# Designing a minibinder against TfoX

The target is DNA transformation protein TfoX from Verrucomicrobiota.

Target sequence: MPKPNEFVSHLLDLLRPLGDVRARAMFGGWGFYHAEKMFALVAFETFFVKADEASRTEFESLGLEPFTYEASGGKRAVMAYFTVPSDALESSPMLCDWARKGIEAAARAADGKRKAKPATRKPRHSRI

Starting binder: MKIKFRLTKKEFEEFEENLEKQYEALKKLLKKLGNKGTDSEKIERQIMVFFFHIYLDLEEQVQQ

Folding the sequences together gives this model.
């Protein structure tokens, strides 16, 4: 396992007040997890936070860059991850506030899928 | 009619492991070709984005 570089270690230090934040190396970058859900990532020495329909406008209105090189041919599916303001990278309270947006976006996605299955016998639904 | 790909957690973990191996193999191939400068760096960045894209799309297909 590669060890965190200086940038990733710095981010983990700033994010410590959130608790339960882990970084995992992948594809030359890092995935950041809270409660076993990815809420952020590092690529190109840049920190990106998960967004969703509820939060995307907030990132876009500040001109924050998305984590996407344009797919060829005008394909859809821009990644829903955005940078944070540069000031946040030097302030634990600010970085935690932005990271919470990612954690909440990940939680909202899981809520749509975590509808409790009945405790009684109910056949698992499978459609193909 | 919708067709949805579903993965067990174990299948996803195996796919993730294989995906990382493919990324590393491609990265080594690029180094062997001896590319330097801006074009090489842009290619590596685009590859990172593609692999993260694939990973995140498949993570959404994991059964709870």
């Amino acid at each position: 396992m590669p060890k965190p570089n200086e940038f990733v270690s710095h981010l983990l230090d700033l994010l410590r007040p959130l608790g339960d934040v882990r970084a995992r190396a992948m594809f030359g970058g890092w995935g950041f997890y809270h409660a076993e859900k990815m809420f952020a990532l590092v690529a190109f020495e840049t920190f990106f936070v998960k967004a969703d329909e509820a939060s995307r406008t907030e990132f876009e209105s500040l001109g924050l860059e998305p984590f996407t090189y344009e797919a060829s041919g005008g394909k859809r599916a821009v990644m829903a991850y955005f940078t944070v303001p540069s000031d946040a990278l030097e302030s634990s309270p600010m970085l935690c506030d932005w990271a919470r947006k990612g954690i909440e976006a990940a939680a909202r996605a899981a809520d749509g899928k975590r509808k409790a299955k009945p405790a009684t016998r109910k056949p698992r639904h499978s459609r193909i | 009619m919708k067709i949805k790909f579903r993965l067990t957690k174990k299948e996803f973990e195996e796919f993730e492991e294989n995906l990382e191996k493919q990324y590393e193999a491609l990265k080594k191939l690029l180094k062997k070709l001896g590319n330097k400068g801006t074009d090489s760096e842009k290619i590596e960045r685009q590859i990172m984005v593609f692999f993260f894209h694939i990973y995140l799309d498949l993570e959404e297909q994991v059964q709870q």

Every structure and outcome here is a computer prediction, with nothing measured at the bench.

## 1. Alanine in place of Val49

The starting binder is our first reference. Its Val49, on helix 2, rests against the target's Phe44 and Phe67. Would a design with alanine here outcompete it?

Result: Plausibly not; they are predicted to be evenly matched, so valine stays. Ala49 touches target Phe67 and Tyr69, while binder Lys9 gains a salt bridge to target Glu36. Valine's extra bulk seems dispensable.

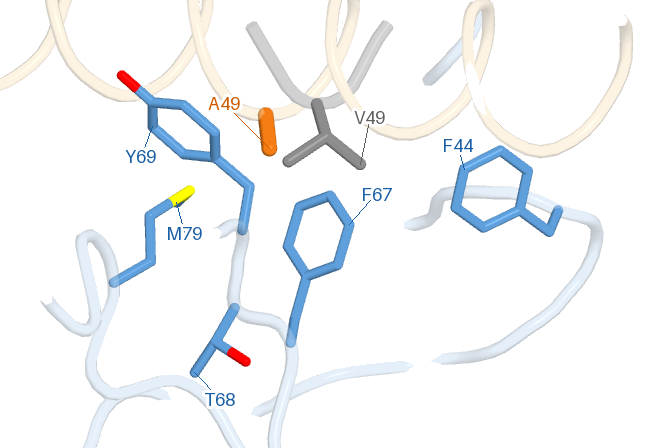
Alanine (orange) in place of Val49 (gray), with target Phe44, Phe67 and Tyr69 in blue. Only one of the repeated predictions is pictured each time, with dashes for its possible hydrogen bonds; some don't hold up in repeat predictions, and the text doesn't count them.

## 2. Tyrosine in place of Phe52, valine in place of Tyr55

On helix 2, Phe52 nestles among target Met26, Phe27, Gly29, Leu41 and Phe67. Binder Tyr55 touches target Met26, Phe27 and Met38 and hydrogen-bonds to Tyr33. How do these substitutions alter the interaction?

Result: The predicted interaction is diminished. No reliable binding pose emerges, so the cause is uncertain. The added hydroxyl may suit the greasy pocket poorly, and valine cannot supply Tyr55's hydrogen bond.

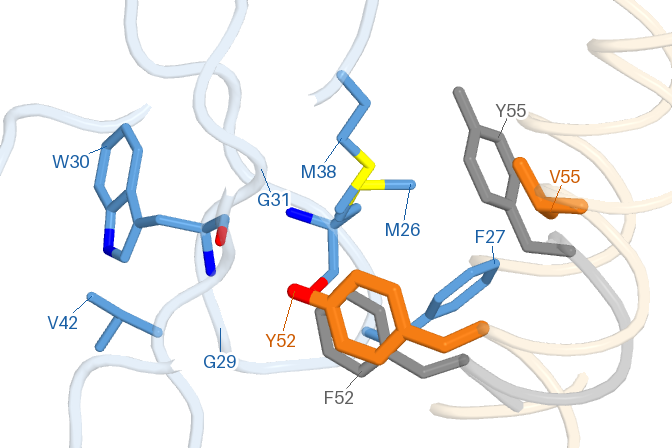
Tyrosine in place of Phe52 and valine in place of Tyr55, with target Met26, Phe27 and Met38.

## 3. Valine in place of Arg45

Arg45, on helix 2, lies against target Phe44. Is binding worse or better with valine?

Result: Far worse, by prediction, and the binder cannot be placed with confidence. Arginine's long chain and flat, charged tip can cover an aromatic ring, which short, branched valine may fail to do.

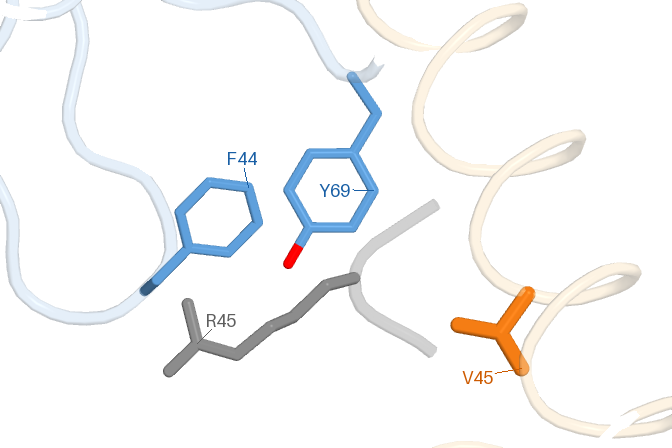
Valine in place of Arg45, overlaid on the reference pose, with target Phe44 and Tyr69.

## 4. Phenylalanine in place of Tyr23

Tyr23, on helix 1, contacts target Phe27 and Gly28 and hydrogen-bonds to the Phe27 backbone. What is the predicted consequence of removing its hydroxyl?

Result: None. Phe23 still touches both residues, suggesting that the ring matters more than the hydrogen bond. The starting binder remains the reference.

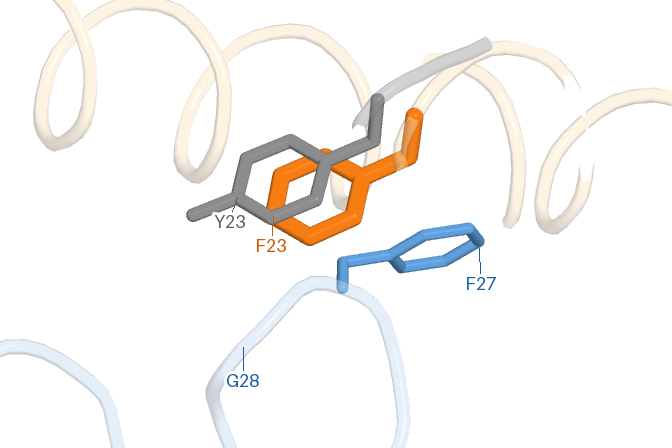
Phenylalanine in place of Tyr23, with target Phe27 and Gly28.

## 5. Leucine in place of Met1, arginine in place of Val49

The binder's terminal Met1 grazes target Ile128, while its Val49 meets target Phe44 and Phe67. Does this design lose or gain affinity?

Result: It gains predicted affinity and becomes the reference. Leu1 makes no lasting contact. Arg49 keeps valine's partners, adds target Tyr69 and hydrogen-bonds to the backbone of target Thr68. That longer reach is a plausible explanation, although neither substitution is tested alone.

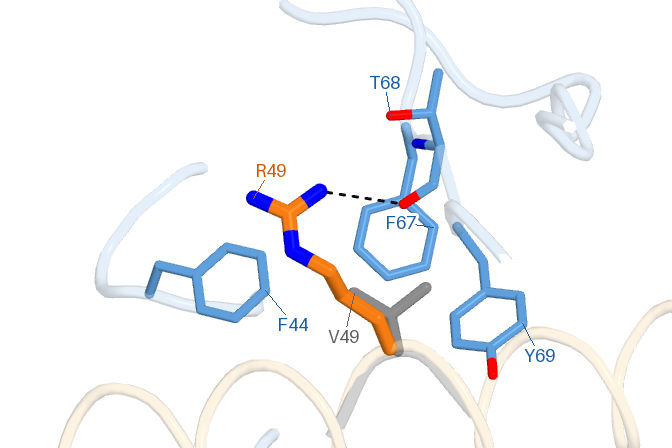
Arginine in place of Val49, with target Phe44, Phe67, Thr68 and Tyr69.

## 6. Valine in place of Leu19, phenylalanine in place of Gln64

Leu19, on helix 1, touches target Phe27, and the binder's terminal Gln64 leans on target Lys113 and Arg114. Would this design outcompete the reference?

Result: No, it is expected to lose. Val19 still reaches Phe27 and binder Glu60 gains a salt bridge to target Lys50, but Phe64 finds no stable partner. The lost tail contacts or valine's weaker preference for helices could be responsible.

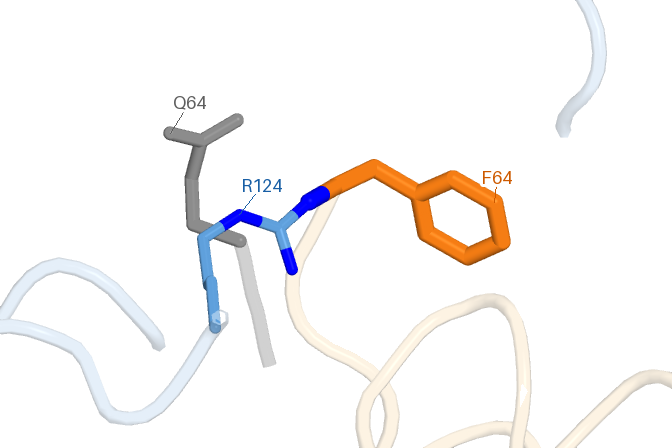
Phenylalanine in place of Gln64, with the reference binder overlaid on the new pose and target Arg124 drawn.

## 7. Methionine in place of Arg49, tyrosine in place of Phe52

Binder Arg49 spans target Phe44, Phe67 and Tyr69 and bonds to the Thr68 backbone, while binder Phe52 fills its hydrophobic pocket. What do these substitutions do to the interaction?

Result: They weaken the modelled interaction. Met49 touches target Phe67, Thr68, Tyr69, Val78 and Met79, but gives up Phe44 and the hydrogen bond. Tyr52 stays in the pocket and hydrogen-bonds to the backbones of target Met26 and Trp30. These contacts may not repay the cost of burying a hydroxyl and losing arginine.

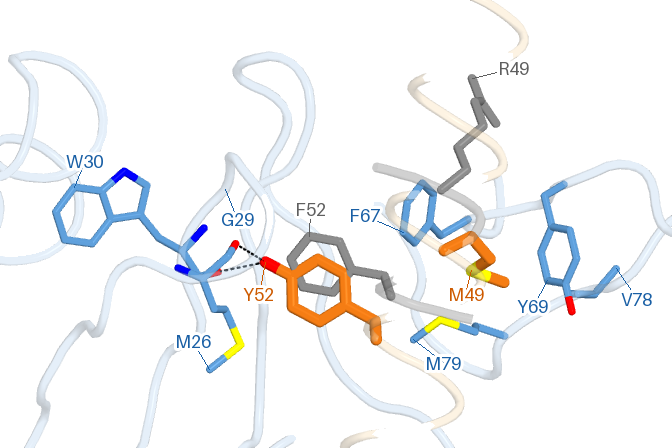
Methionine in place of Arg49 and tyrosine in place of Phe52, with target Met26, Trp30, Phe67 and Tyr69.

## 8. Asparagine in place of Phe52, methionine in place of Gln64

Binder Phe52 sits among target Met26, Phe27, Leu41 and Phe67, and binder Gln64 meets target Lys113 and Arg114. Is binding worse or better after both substitutions?

Result: Predicted binding is far worse, with no dependable pose. A small polar amide probably leaves the hydrophobic pocket unfilled, though the tail substitution may contribute.

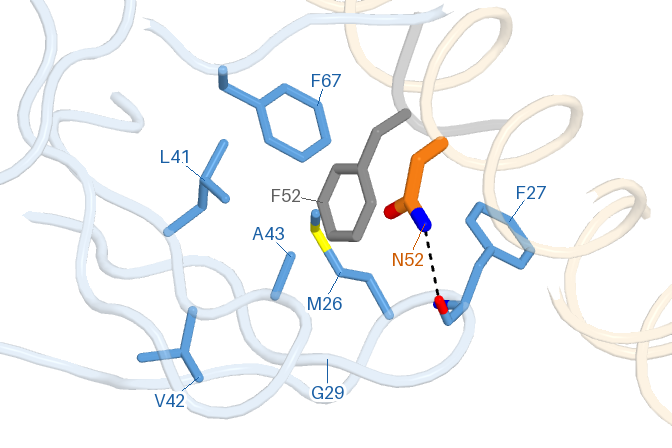
Asparagine in place of Phe52, with target Met26, Phe27, Leu41 and Phe67.

## 9. Threonine in place of Phe52, glutamine in place of Glu59

Further along helix 2 from the pocket-filling Phe52, Glu59 makes a backbone hydrogen bond with target Lys113. Which word describes the predicted effect of replacing both?

Result: Decline. Gln59 keeps that bond and adds target Met38, but Thr52 retains only target Phe67. Binder Gln46 also loses target Tyr69. The largely vacated pocket is the likelier cause.

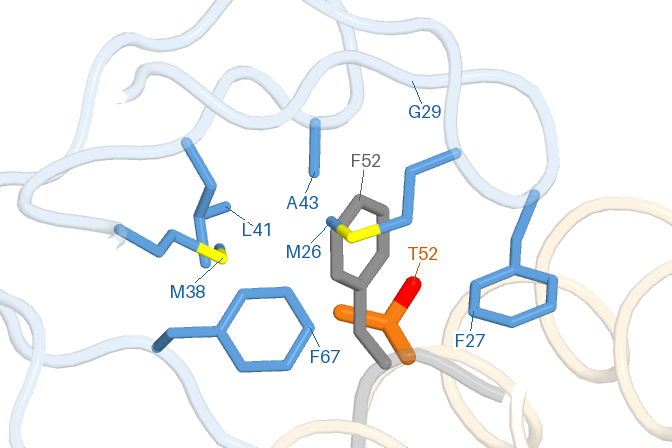
Threonine in place of Phe52, with target Met26, Phe27, Leu41 and Phe67.

## 10. Isoleucine in place of Arg45, glutamine in place of Phe50

On helix 2, Arg45 covers target Phe44 and Phe50 meets target Tyr69. Does replacing them lose or gain affinity?

Result: The design loses predicted affinity. Ile45 still touches Phe44, but Gln50 has no consistent contact, and binder Glu59 loses its bond to target Lys113. Either the missing ring contact or a branched side chain at 45 could explain this.

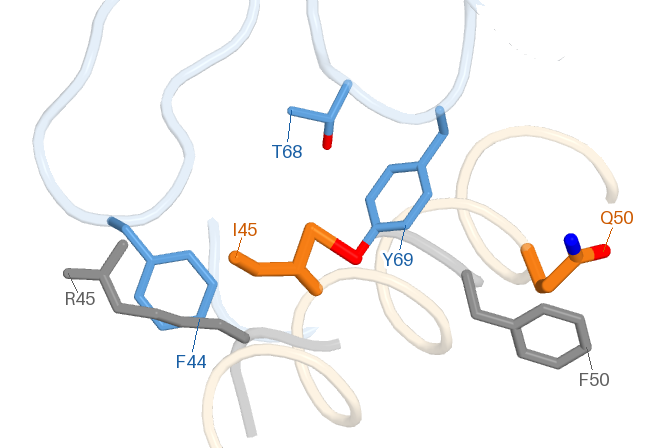
Isoleucine in place of Arg45 and glutamine in place of Phe50, with target Phe44, Thr68 and Tyr69.

## 11. Aspartate in place of Glu16

Glu16, on helix 1, forms a salt bridge with target Arg24. Would the shorter acid outcompete the reference?

Result: Plausibly not; the predictions are about level, so design 5 remains the reference. Asp16 preserves the salt bridge, perhaps because flexible Arg24 accommodates either length.

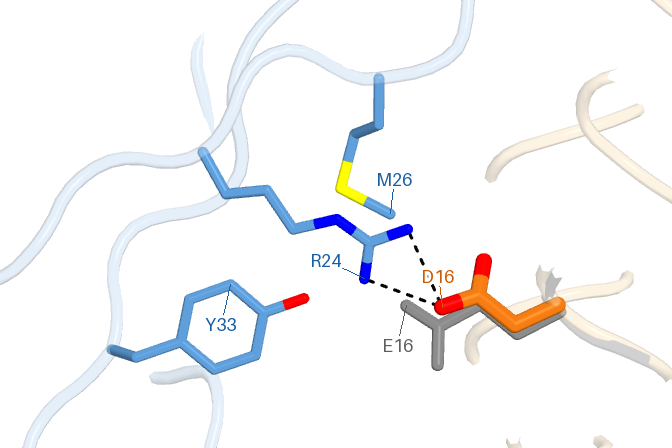
Aspartate in place of Glu16, with target Arg24, Met26 and Tyr33.

## 12. Valine in place of Leu56, lysine in place of Glu59

Leu56, on helix 2, presses against target Met38, Met79 and Tyr81, and binder Glu59 has its backbone bond with target Lys113. How does the interaction respond?

Result: The computed interaction is diminished. Val56 keeps the same partners, while Lys59 loses the bond and only brushes target Tyr33 and Glu36. Valine may fit less snugly, or a positive charge may be unwelcome near Lys113.

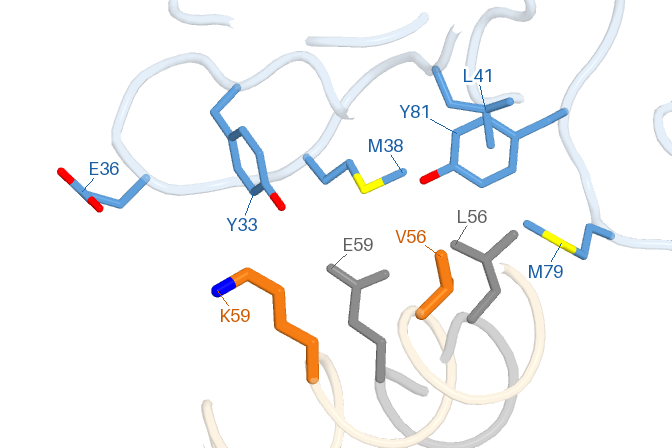
Valine in place of Leu56 and lysine in place of Glu59, with target Tyr33, Glu36, Met38, Met79 and Tyr81.

## 13. Phenylalanine in place of Tyr23, lysine in place of Glu60

In the reference, Tyr23 touches target Phe27 and Gly28 and hydrogen-bonds to their backbones. Glu60, on helix 2, only skims target Lys113. Is binding worse or better with both replaced?

Result: Predicted binding is better, and this becomes the reference. Phe23 keeps the ring contacts, Lys60 still skims Lys113, and binder Glu20 picks up target Met26. The contacts do not clearly explain the gain. Phe23 alone is neutral in design 4, which hints at Lys60 or the combination, but that comparison uses a different reference.

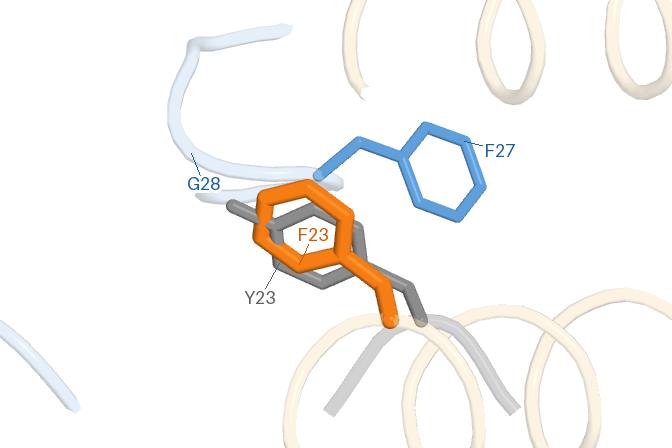
Phenylalanine in place of Tyr23, beside target Phe27 and Gly28.

## 14. Glutamine in place of Leu19, tyrosine in place of Phe52

Binder Leu19 and Phe52 contact target Phe27 from different helices. What is the predicted consequence of making both more polar?

Result: Decline, and a large one. No trustworthy pose is found. Both substitutions plausibly disturb the hydrophobic surroundings of Phe27, but their shares cannot be separated.

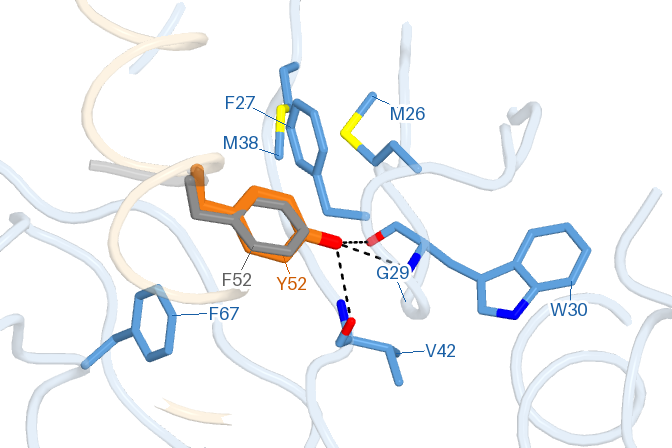
Tyrosine in place of Phe52, with target Met26, Phe27, Trp30 and Phe67.

## 15. Aspartate in place of Glu59

Binder Glu59 still makes its backbone hydrogen bond with target Lys113. Does shortening it lose or gain affinity?

Result: Predicted affinity falls. Asp59 has no persistent target contact, so charge alone seems insufficient. Aspartate favors helices less than glutamate does and may shift the backbone that makes the bond.

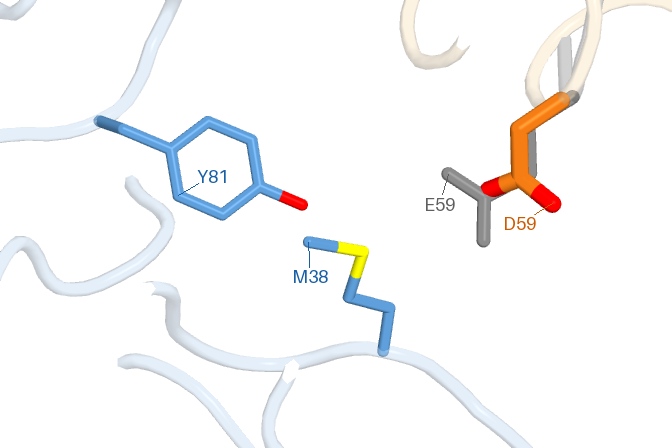
Aspartate in place of Glu59, with target Met38 and Tyr81.

## 16. Arginine in place of Glu16

Binder Glu16 pairs with the oppositely charged target Arg24. Would a design with arginine here outcompete the reference?

Result: Yes, it is predicted to, and it becomes the reference. Arg16 lies against Arg24 despite their like charges, while binder Glu13 takes over the salt bridge. Arginines can stack their flat tips, and the nearby acid may offset the repulsion.

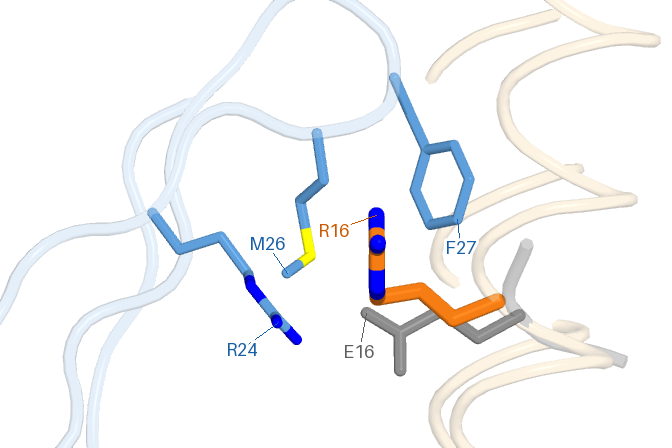
Arginine in place of Glu16, with target Arg24, Met26 and Phe27.

## What the target wants

Design 16 is the best overall, with a confidently modelled interface and far better predicted binding than the start. It carries Leu1, Arg16, Phe23, Arg49 and Lys60.

Final binder: LKIKFRLTKKEFEEFRENLEKQFEALKKLLKKLGNKGTDSEKIERQIMRFFFHIYLDLEKQVQQ

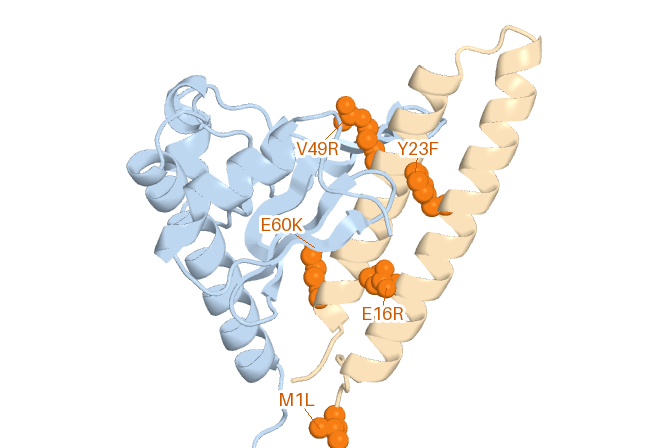
The final complex, with the target pale blue, the binder pale orange and side chains that differ from the start as orange spheres.

The predictions favor hydrophobic packing around target Phe27, supplied by binder Leu19, Phe23, Phe51, Phe52 and Tyr55. Position 23 accepts phenylalanine or tyrosine. Position 52 appears to want phenylalanine: every design with tyrosine, asparagine or threonine there fares worse, although each includes another substitution.

Against target Phe44, Phe67 and Tyr69, they favor long arginines at binder positions 45 and 49, and probably an aromatic ring at 50. Toward the end of helix 2, they favor keeping Leu56 against target Met38, Met79 and Tyr81, and Glu59 beside target Lys113. Near target Arg24, binder Arg16 is preferred, with Glu13 available for the salt bridge.

They argue against polar or small residues in the hydrophobic center and against aspartate at 59. Valine at 45 is strongly disfavored, and designs with valine at 19, 55 or 56 also fall behind, though always alongside a second substitution.